Side-chain changes in a minibinder against a DUF3106 protein

The target is a DUF3106 domain-containing protein from Xanthomonadaceae, possibly a single domain of it. Its site is largely helical and mixes aromatic and methionine side chains with many arginines.

Target sequence: MKLFTSVLAFSLLCSAPAFAQNAPAAPAKHATSTPARSYPAWEQLSVAEREMLVAPVRERWNSNPEARARMMEHAQRWQTMTPEQRQRAHRGMKRWGHMSPEQRTQTRALFGEMRKLTPEQRQELRAKWKAMTPAEREAWIKAHPAPQR

Starting 67-residue minibinder: DVEELEGLSFPELFALLDLLLNLLFGDDDDDADEEEERALEEIFSNDEIFEAFFSQVEEFFERARRA

A model of the two together, with the target as the first chain:
């Protein structure tokens, strides 16, 4: 029963515009404008607050019948993940989300080169990469562009 | 297979992304289990799976921005 709320909270963490852009006429007094992010645990939220958090998921569910099976599969898989896997999911989303478009391009190019390597060669490349300056990394990317062929 | 990637949930997708990032930038000792290691090898060994993986990651962020 709590499956959607866990997935929703995780997914909505990345929805920066949902609260600031949807505000009707009250420009500075939106629900998320409290001085601190000190909301209580889920069980201490009001019914109205819980409904607010769930509403985007409900709308997507109702508006996209073709997505329902996948939404349910995602929720079920979340329940089966270990705490370590859930923690990795959170970190992966934050790390990629904080990369600039240039950093994402560089990272994809590096993964592209790693696909051509053995596990031992990948370990060597990783060690070499960690020792590089930013300028050396840029030079490396130019010499090894994303797989073009 | 692309169908395997279409079956991944957002949490599983980003857990694999974290493991990939740790291969490049991590301080070591992120313990992937056997299923995760196999998924990483599939991403590394197949062009379609590699592209689909990163396409799904970028699609997630595009949807969040559009909503």
């Amino acid at each position: 029963m709590k499956l959607f709320t866990s997935v929703l909270a995780f997914s909505l963490l990345c929805s920066a515009p949902a609260f600031a852009q949807n505000a009707p006429a009250a420009p500075a007094k939106h629900a998320t404008s409290t001085p601190a992010r000190s909301y209580p645990a889920w069980e201490q939220l009001s019914v109205a607050e819980r409904e607010m958090l769930v509403a985007p998921v409900r709308e997507r569910w109702n508006s996209n019948p073709e997505a329902r099976a996948r939404m349910m599969e995602h929720a079920q898989r979340w329940q089966t993940m270990t705490p370590e896997q859930r923690q990795r999911a959170h970190r992966g989303m934050k790390r990629w989300g904080h990369m600039s478009p240039e950093q994402r391009t560089q990272t994809r190019a590096l993964f592209g080169e790693m696909r051509k390597l053995t596990p031992e060669q990948r370990q060597e490349l990783r060690a070499k990469w960690k020792a590089m300056t930013p300028a050396e990394r840029e030079a490396w990317i130019k010499a090894h562009p994303a797989p073009q062929r | 297979d692309v169908e395997e990637l279409e079956g991944l949930s957002f949490p599983e997708l980003f857990a694999l992304l974290d493991l990939l990032l740790n291969l490049l930038f991590g301080d070591d000792d992120d313990d992937a289990d056997e299923e995760e290691e196999r998924a990483l090898e599939e991403i590394f060994s197949n062009d379609e799976i590699f592209e689909a993986f990163f396409s799904q990651v970028e699609e997630f962020f595009e949807r969040a921005r559009r909503a």

Initially, the binder's second and fourth helices supply most of the interface. Their nonpolar residues cover target M93, W96 and F111, while acidic residues pair with surrounding arginines. All structures here, and every shift in binding, are computational predictions that no measurement has confirmed. Each variant is built from the current lead, the best design so far, and compared with it.

1. V57W replaces a valine in the binder's fourth helix that rests against target W96. The variant ranks lower and is set aside. It cannot be placed reliably on the target, so its contacts are unknown. A plausible reason is that an indole ring is too large for the space that valine fills.

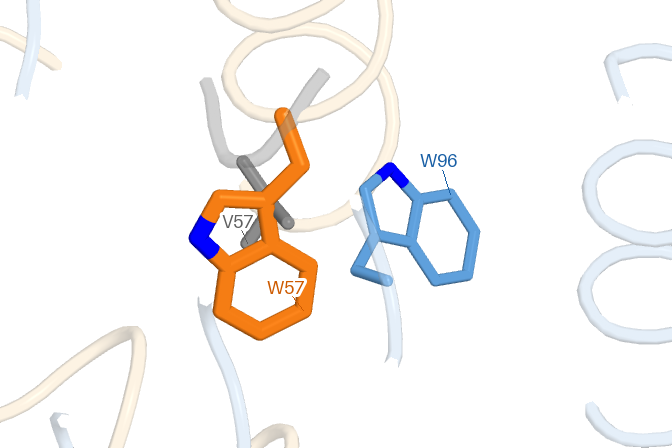
Binder change V57W beside target W96, with the old side chain gray, the new one orange and the target blue. Dashes in these pictures mark polar contacts in a single prediction; the description keeps to bonds found in a majority of the models.

2. S9E, N46D and F50K come together. Binder loop residue S9 contacts target H74 and R77, N46 grazes target R115, and F50, in the fourth helix, lies against target F111 and R115. The combination is predicted to be deleterious, and the starting design remains the current lead. No dependable complex emerges. Lysine near target R115 could be repelled, but the three effects cannot be separated.

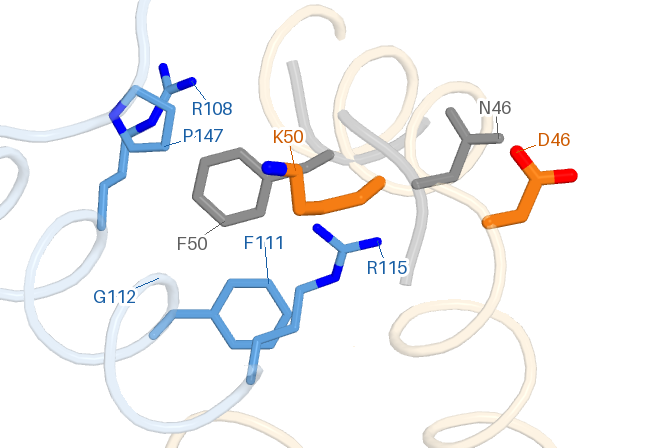
Binder changes F50K and N46D with target R108, F111 and R115.

3. P11D changes a proline near the start of the second helix that touches target W78 and M81. This variant ranks far higher and becomes the current lead. Aspartate keeps only the M81 contact. Binder S9 also loses target R77, binder F10 loses target H74, and binder E58 loses its salt bridge to target R104, so the contacts do not explain the gain. Aspartate often suits a helix's first turn, which may contribute.

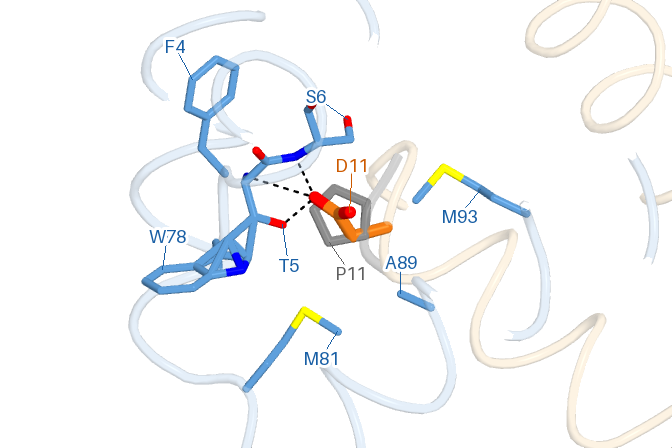
Binder change P11D with target S6, W78, M81 and A89.

4. G7S and F10P alter the first and second helices. The backbone of binder G7 hydrogen-bonds to target R77, and binder F10 now lies against target M93. The pair is predicted to be neutral and is not kept. Serine preserves the backbone bond, while proline meets target H74 instead. Proline is probably tolerated because it sits at the very beginning of a helix.

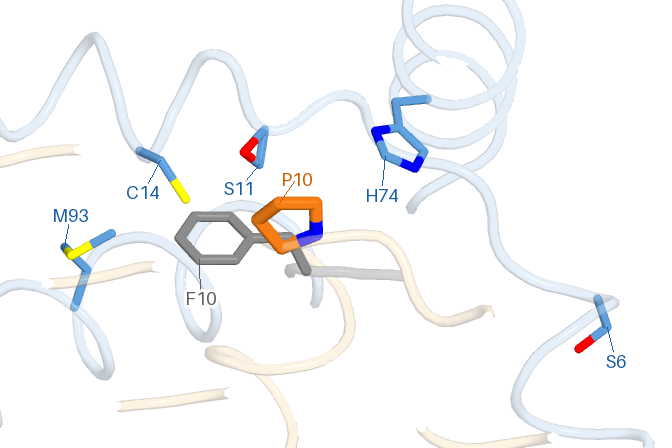
Binder change F10P with target H74 and M93.

5. L20I, F25V and N46W are combined. In the second helix, L20 contacts target F111 and F25 contacts target L110 and W129; binder N46 only brushes target R115. The result ranks far worse and is discarded. No trustworthy placement is found. Isoleucine and valine branch close to the backbone and may fit this helix poorly, and valine lacks phenylalanine's reach, although the bulky tryptophan could also be responsible.

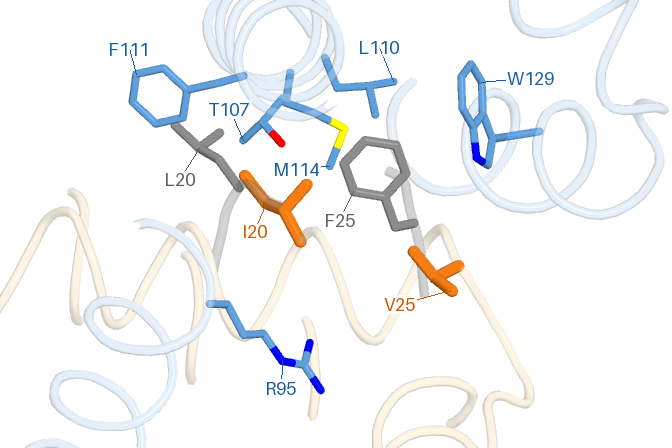
Binder changes F25V and L20I with target L110, F111, M114 and W129.

6. A67Q lengthens the binder's last residue, which has no persistent contact with the target. The ranking is essentially unchanged, and the current lead stands. Glutamine finds no lasting partner either, as might be expected at a mobile chain end.

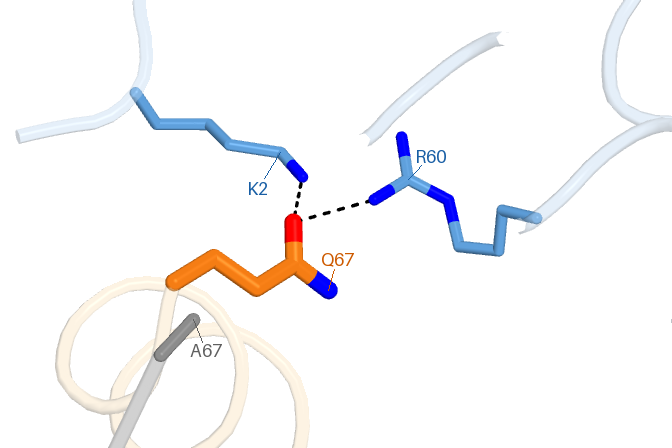
Binder change A67Q with target K2 and R60, the old binder superimposed on the new pose.

7. S9T and F61Y each add a small group. Binder S9 touches target H74, while F61, in the fourth helix, sits against target W96, G97 and R104. Together they are computed to be favorable, and both enter the current lead. Threonine reaches target R77 as well as H74, tyrosine keeps the ring's partners, and binder E58 regains its salt bridge to target R104. These conservative changes may refine the fit, but neither is tested alone.

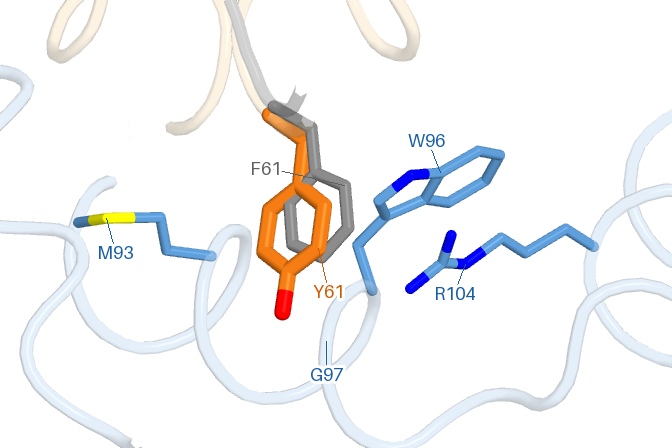
Binder change F61Y with target M93, W96, G97 and R104.

8. A67Q is now made in the updated lead, where the terminal alanine lightly touches target L12. It is predicted to be neutral and is not retained. Glutamine merely skims target M1, K2 and R60, apparently too lightly to matter.

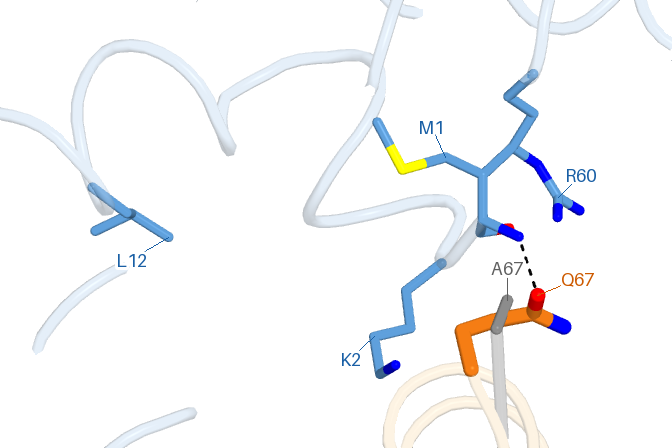
Binder change A67Q with target M1, K2, L12 and R60.

9. D11F, L23I and F50G span the second and fourth helices. Binder D11 contacts target W78 and M81, the L23 backbone hydrogen-bonds to target R126, and F50 covers target F111, G112 and R115. The variant ranks about level with the current lead, which stays. The binder shifts: F11 adds target A89, I23 keeps the backbone bond, and G50 makes little contact. Binder D27 gains a salt bridge to target R95, and binder I43 takes over from L21 against target F111. Gains and losses may cancel, and position 11 evidently does not require a charge in this setting.

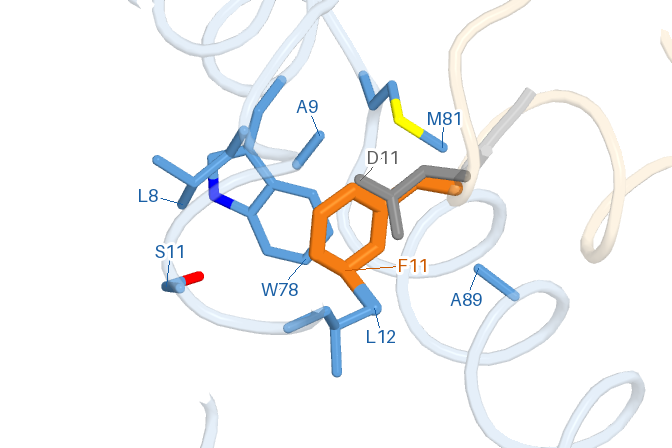
Binder change D11F with target W78, M81 and A89.

10. F50G, E51F and A67Q alter the fourth helix and the chain end. Binder F50 covers target F111, G112 and R115, whereas E51 only grazes target R108 and R149, and A67 grazes target L12. The set ranks better and is carried forward. Glycine gives up most of the old contact, but binder F51 lies against target Q148 and R149, and Q67 hydrogen-bonds to target R60. Binder I43 again replaces L21 against target F111, while binder S45 gains a backbone hydrogen bond to target R115 and binder D47 settles against that arginine. Since A67Q alone and F50G in another combination are neutral, the new ring is a plausible contributor, though no variant isolates it.

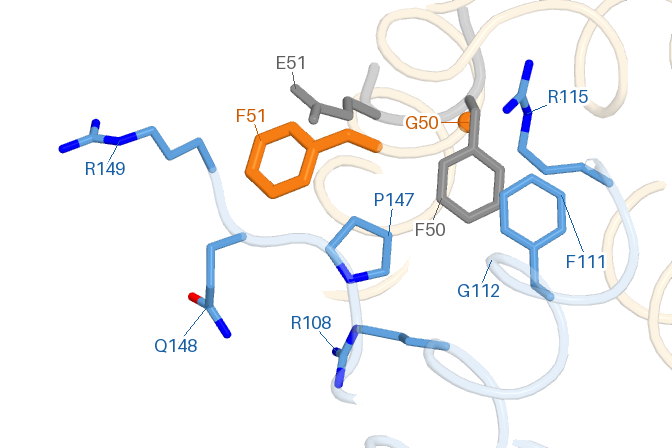
Binder changes F50G and E51F with target F111, R115, Q148 and R149.

11. A15I, L23P and D47F come next. In the second helix, A15 fits against target R88 and A89, and the L23 backbone bonds to target R126; binder D47 forms a salt bridge with target R115. The variant is computed to be strongly unfavorable and is dropped. Its placement is too uncertain to read. Proline could distort the helix, isoleucine could crowd a tight spot, and phenylalanine cannot preserve the salt bridge.

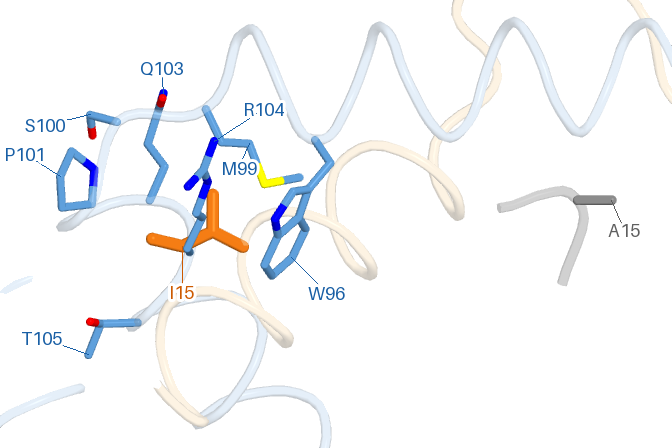
Binder change A15I, with the variant superimposed on the earlier design's pose and target W96, M99 and R104 drawn.

12. A32V changes a loop alanine that brushes target R88, and R63E reverses the charge of a fourth-helix residue with no regular target partner. The pair ranks about the same, so neither is kept. Valine still hardly reaches R88, while glutamate forms a salt bridge with target R70. An exposed ion pair may gain little over contact with water.

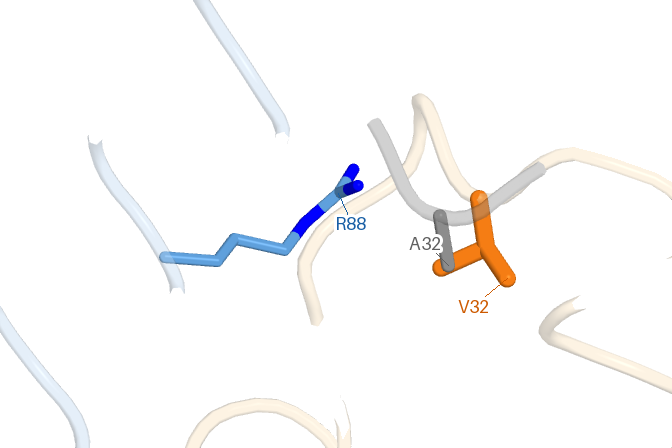
Binder change A32V with target R88.

13. L20I and Q67Y replace the binder leucine lying against target F111 and the glutamine bonded to target R60. These changes are predicted to be deleterious, leaving the current lead in place. Isoleucine still meets F111, but tyrosine loses the hydrogen bond, and binder F25 parts from target W129. Both variants containing L20I rank lower, which suggests that branching here disturbs nearby packing, although neither tests it alone.

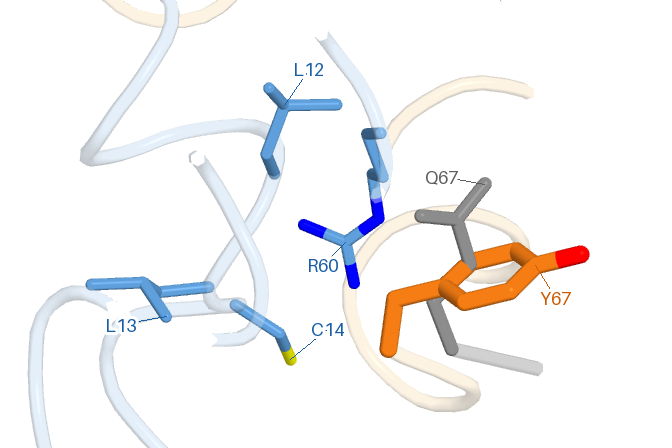
Binder change Q67Y with target L12 and R60.

14. D11V and F14E both fall in the second helix. Binder D11 now hydrogen-bonds to target S6 and the backbone of target A9, and also contacts target W78, M81 and A89. Binder F14 nestles among target A89, G92, M93 and W96. The variant ranks far lower and is rejected. No credible complex is obtained. Burying a carboxylate in the ring's nonpolar niche is a likely cost, and losing the aspartate's hydrogen bonds may add to it.

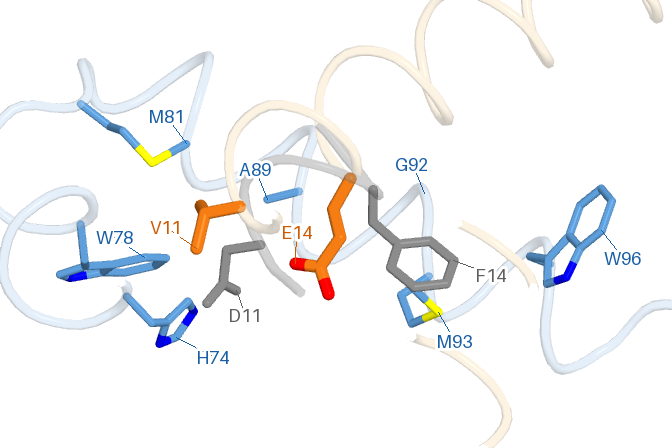
Binder changes D11V and F14E with target W78, M81, A89, M93 and W96.

15. I43W enlarges a third-helix residue resting on target F111, and R65I replaces a fourth-helix arginine with no sustained target contact. The pair is predicted to be strongly deleterious and is not adopted. The binder moves, W43 only skims target F111 and R115, and binder S45 loses its backbone bond to R115. Binder I65 finds no partner. Tryptophan probably fits poorly here, though an effect of R65I on the binder itself cannot be excluded.

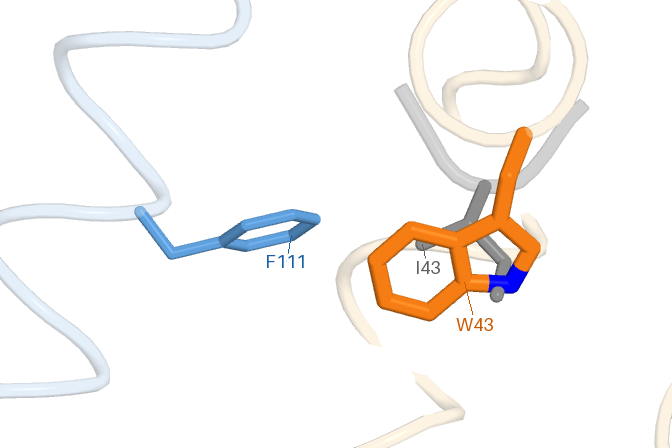
Binder change I43W with target F111.

16. L17W and E62W introduce tryptophans into the second and fourth helices. Binder L17 contacts target W96, while E62 has no consistent partner on the target. This variant ranks far worse, and the current lead is unchanged. No reliable arrangement is predicted. As with V57W, crowding beside target W96 is a reasonable inference, but E62W may share the responsibility.

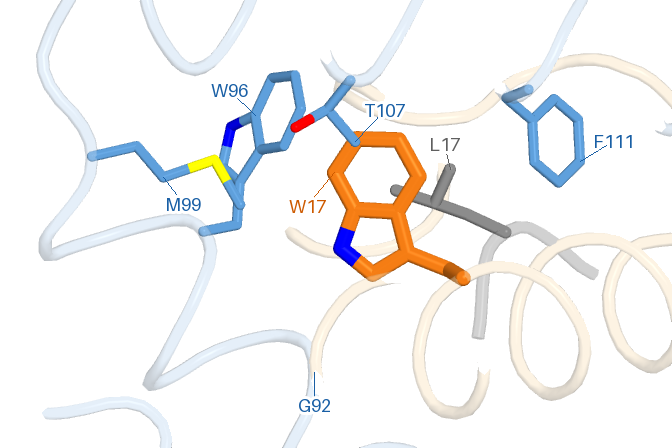
Binder change L17W with target G92, W96, M99 and F111.

The best design overall is variant 10, which carries S9T, P11D, F50G, E51F, F61Y and A67Q. It ranks far higher than the starting design, and its interface is predicted with confidence.

Final sequence: DVEELEGLTFDELFALLDLLLNLLFGDDDDDADEEEERALEEIFSNDEIGFAFFSQVEEFYERARRQ

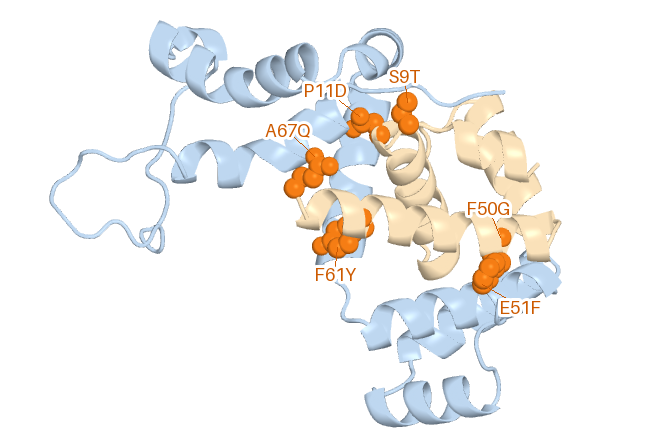
The whole final complex, with the target pale blue, the binder pale orange and side chains that differ from the start as orange spheres.

The predictions favor a binder with a closely fitted nonpolar core. Aromatic rings at binder positions 14, 54 and 61, with the smaller L17 and V57, surround target W96. Binder L20, L24, F25, I43 and F44 cover the patch formed by target L110, F111, M114 and W129. Around this core, acidic side chains meet the target's arginines: binder E12 pairs with R77, D18 with R91 and R95, E36 with R88, D47 with R115, and E58 with R104 and R108. Many of these contacts are modelled but never probed by a change.

Aspartate in place of proline at binder position 11 is the only gain traced to a single change. Threonine at 9 with tyrosine at 61 is favored as a pair, and glycine at 50, phenylalanine at 51 and glutamine at 67 as a set. The predictions disfavor tryptophan at 57. On the weaker evidence of combined changes, they also argue against tryptophan at 17 or 43, a negative charge at 14, lysine at 50, proline at 23, and side chains branched near the backbone at 15, 20 or 25.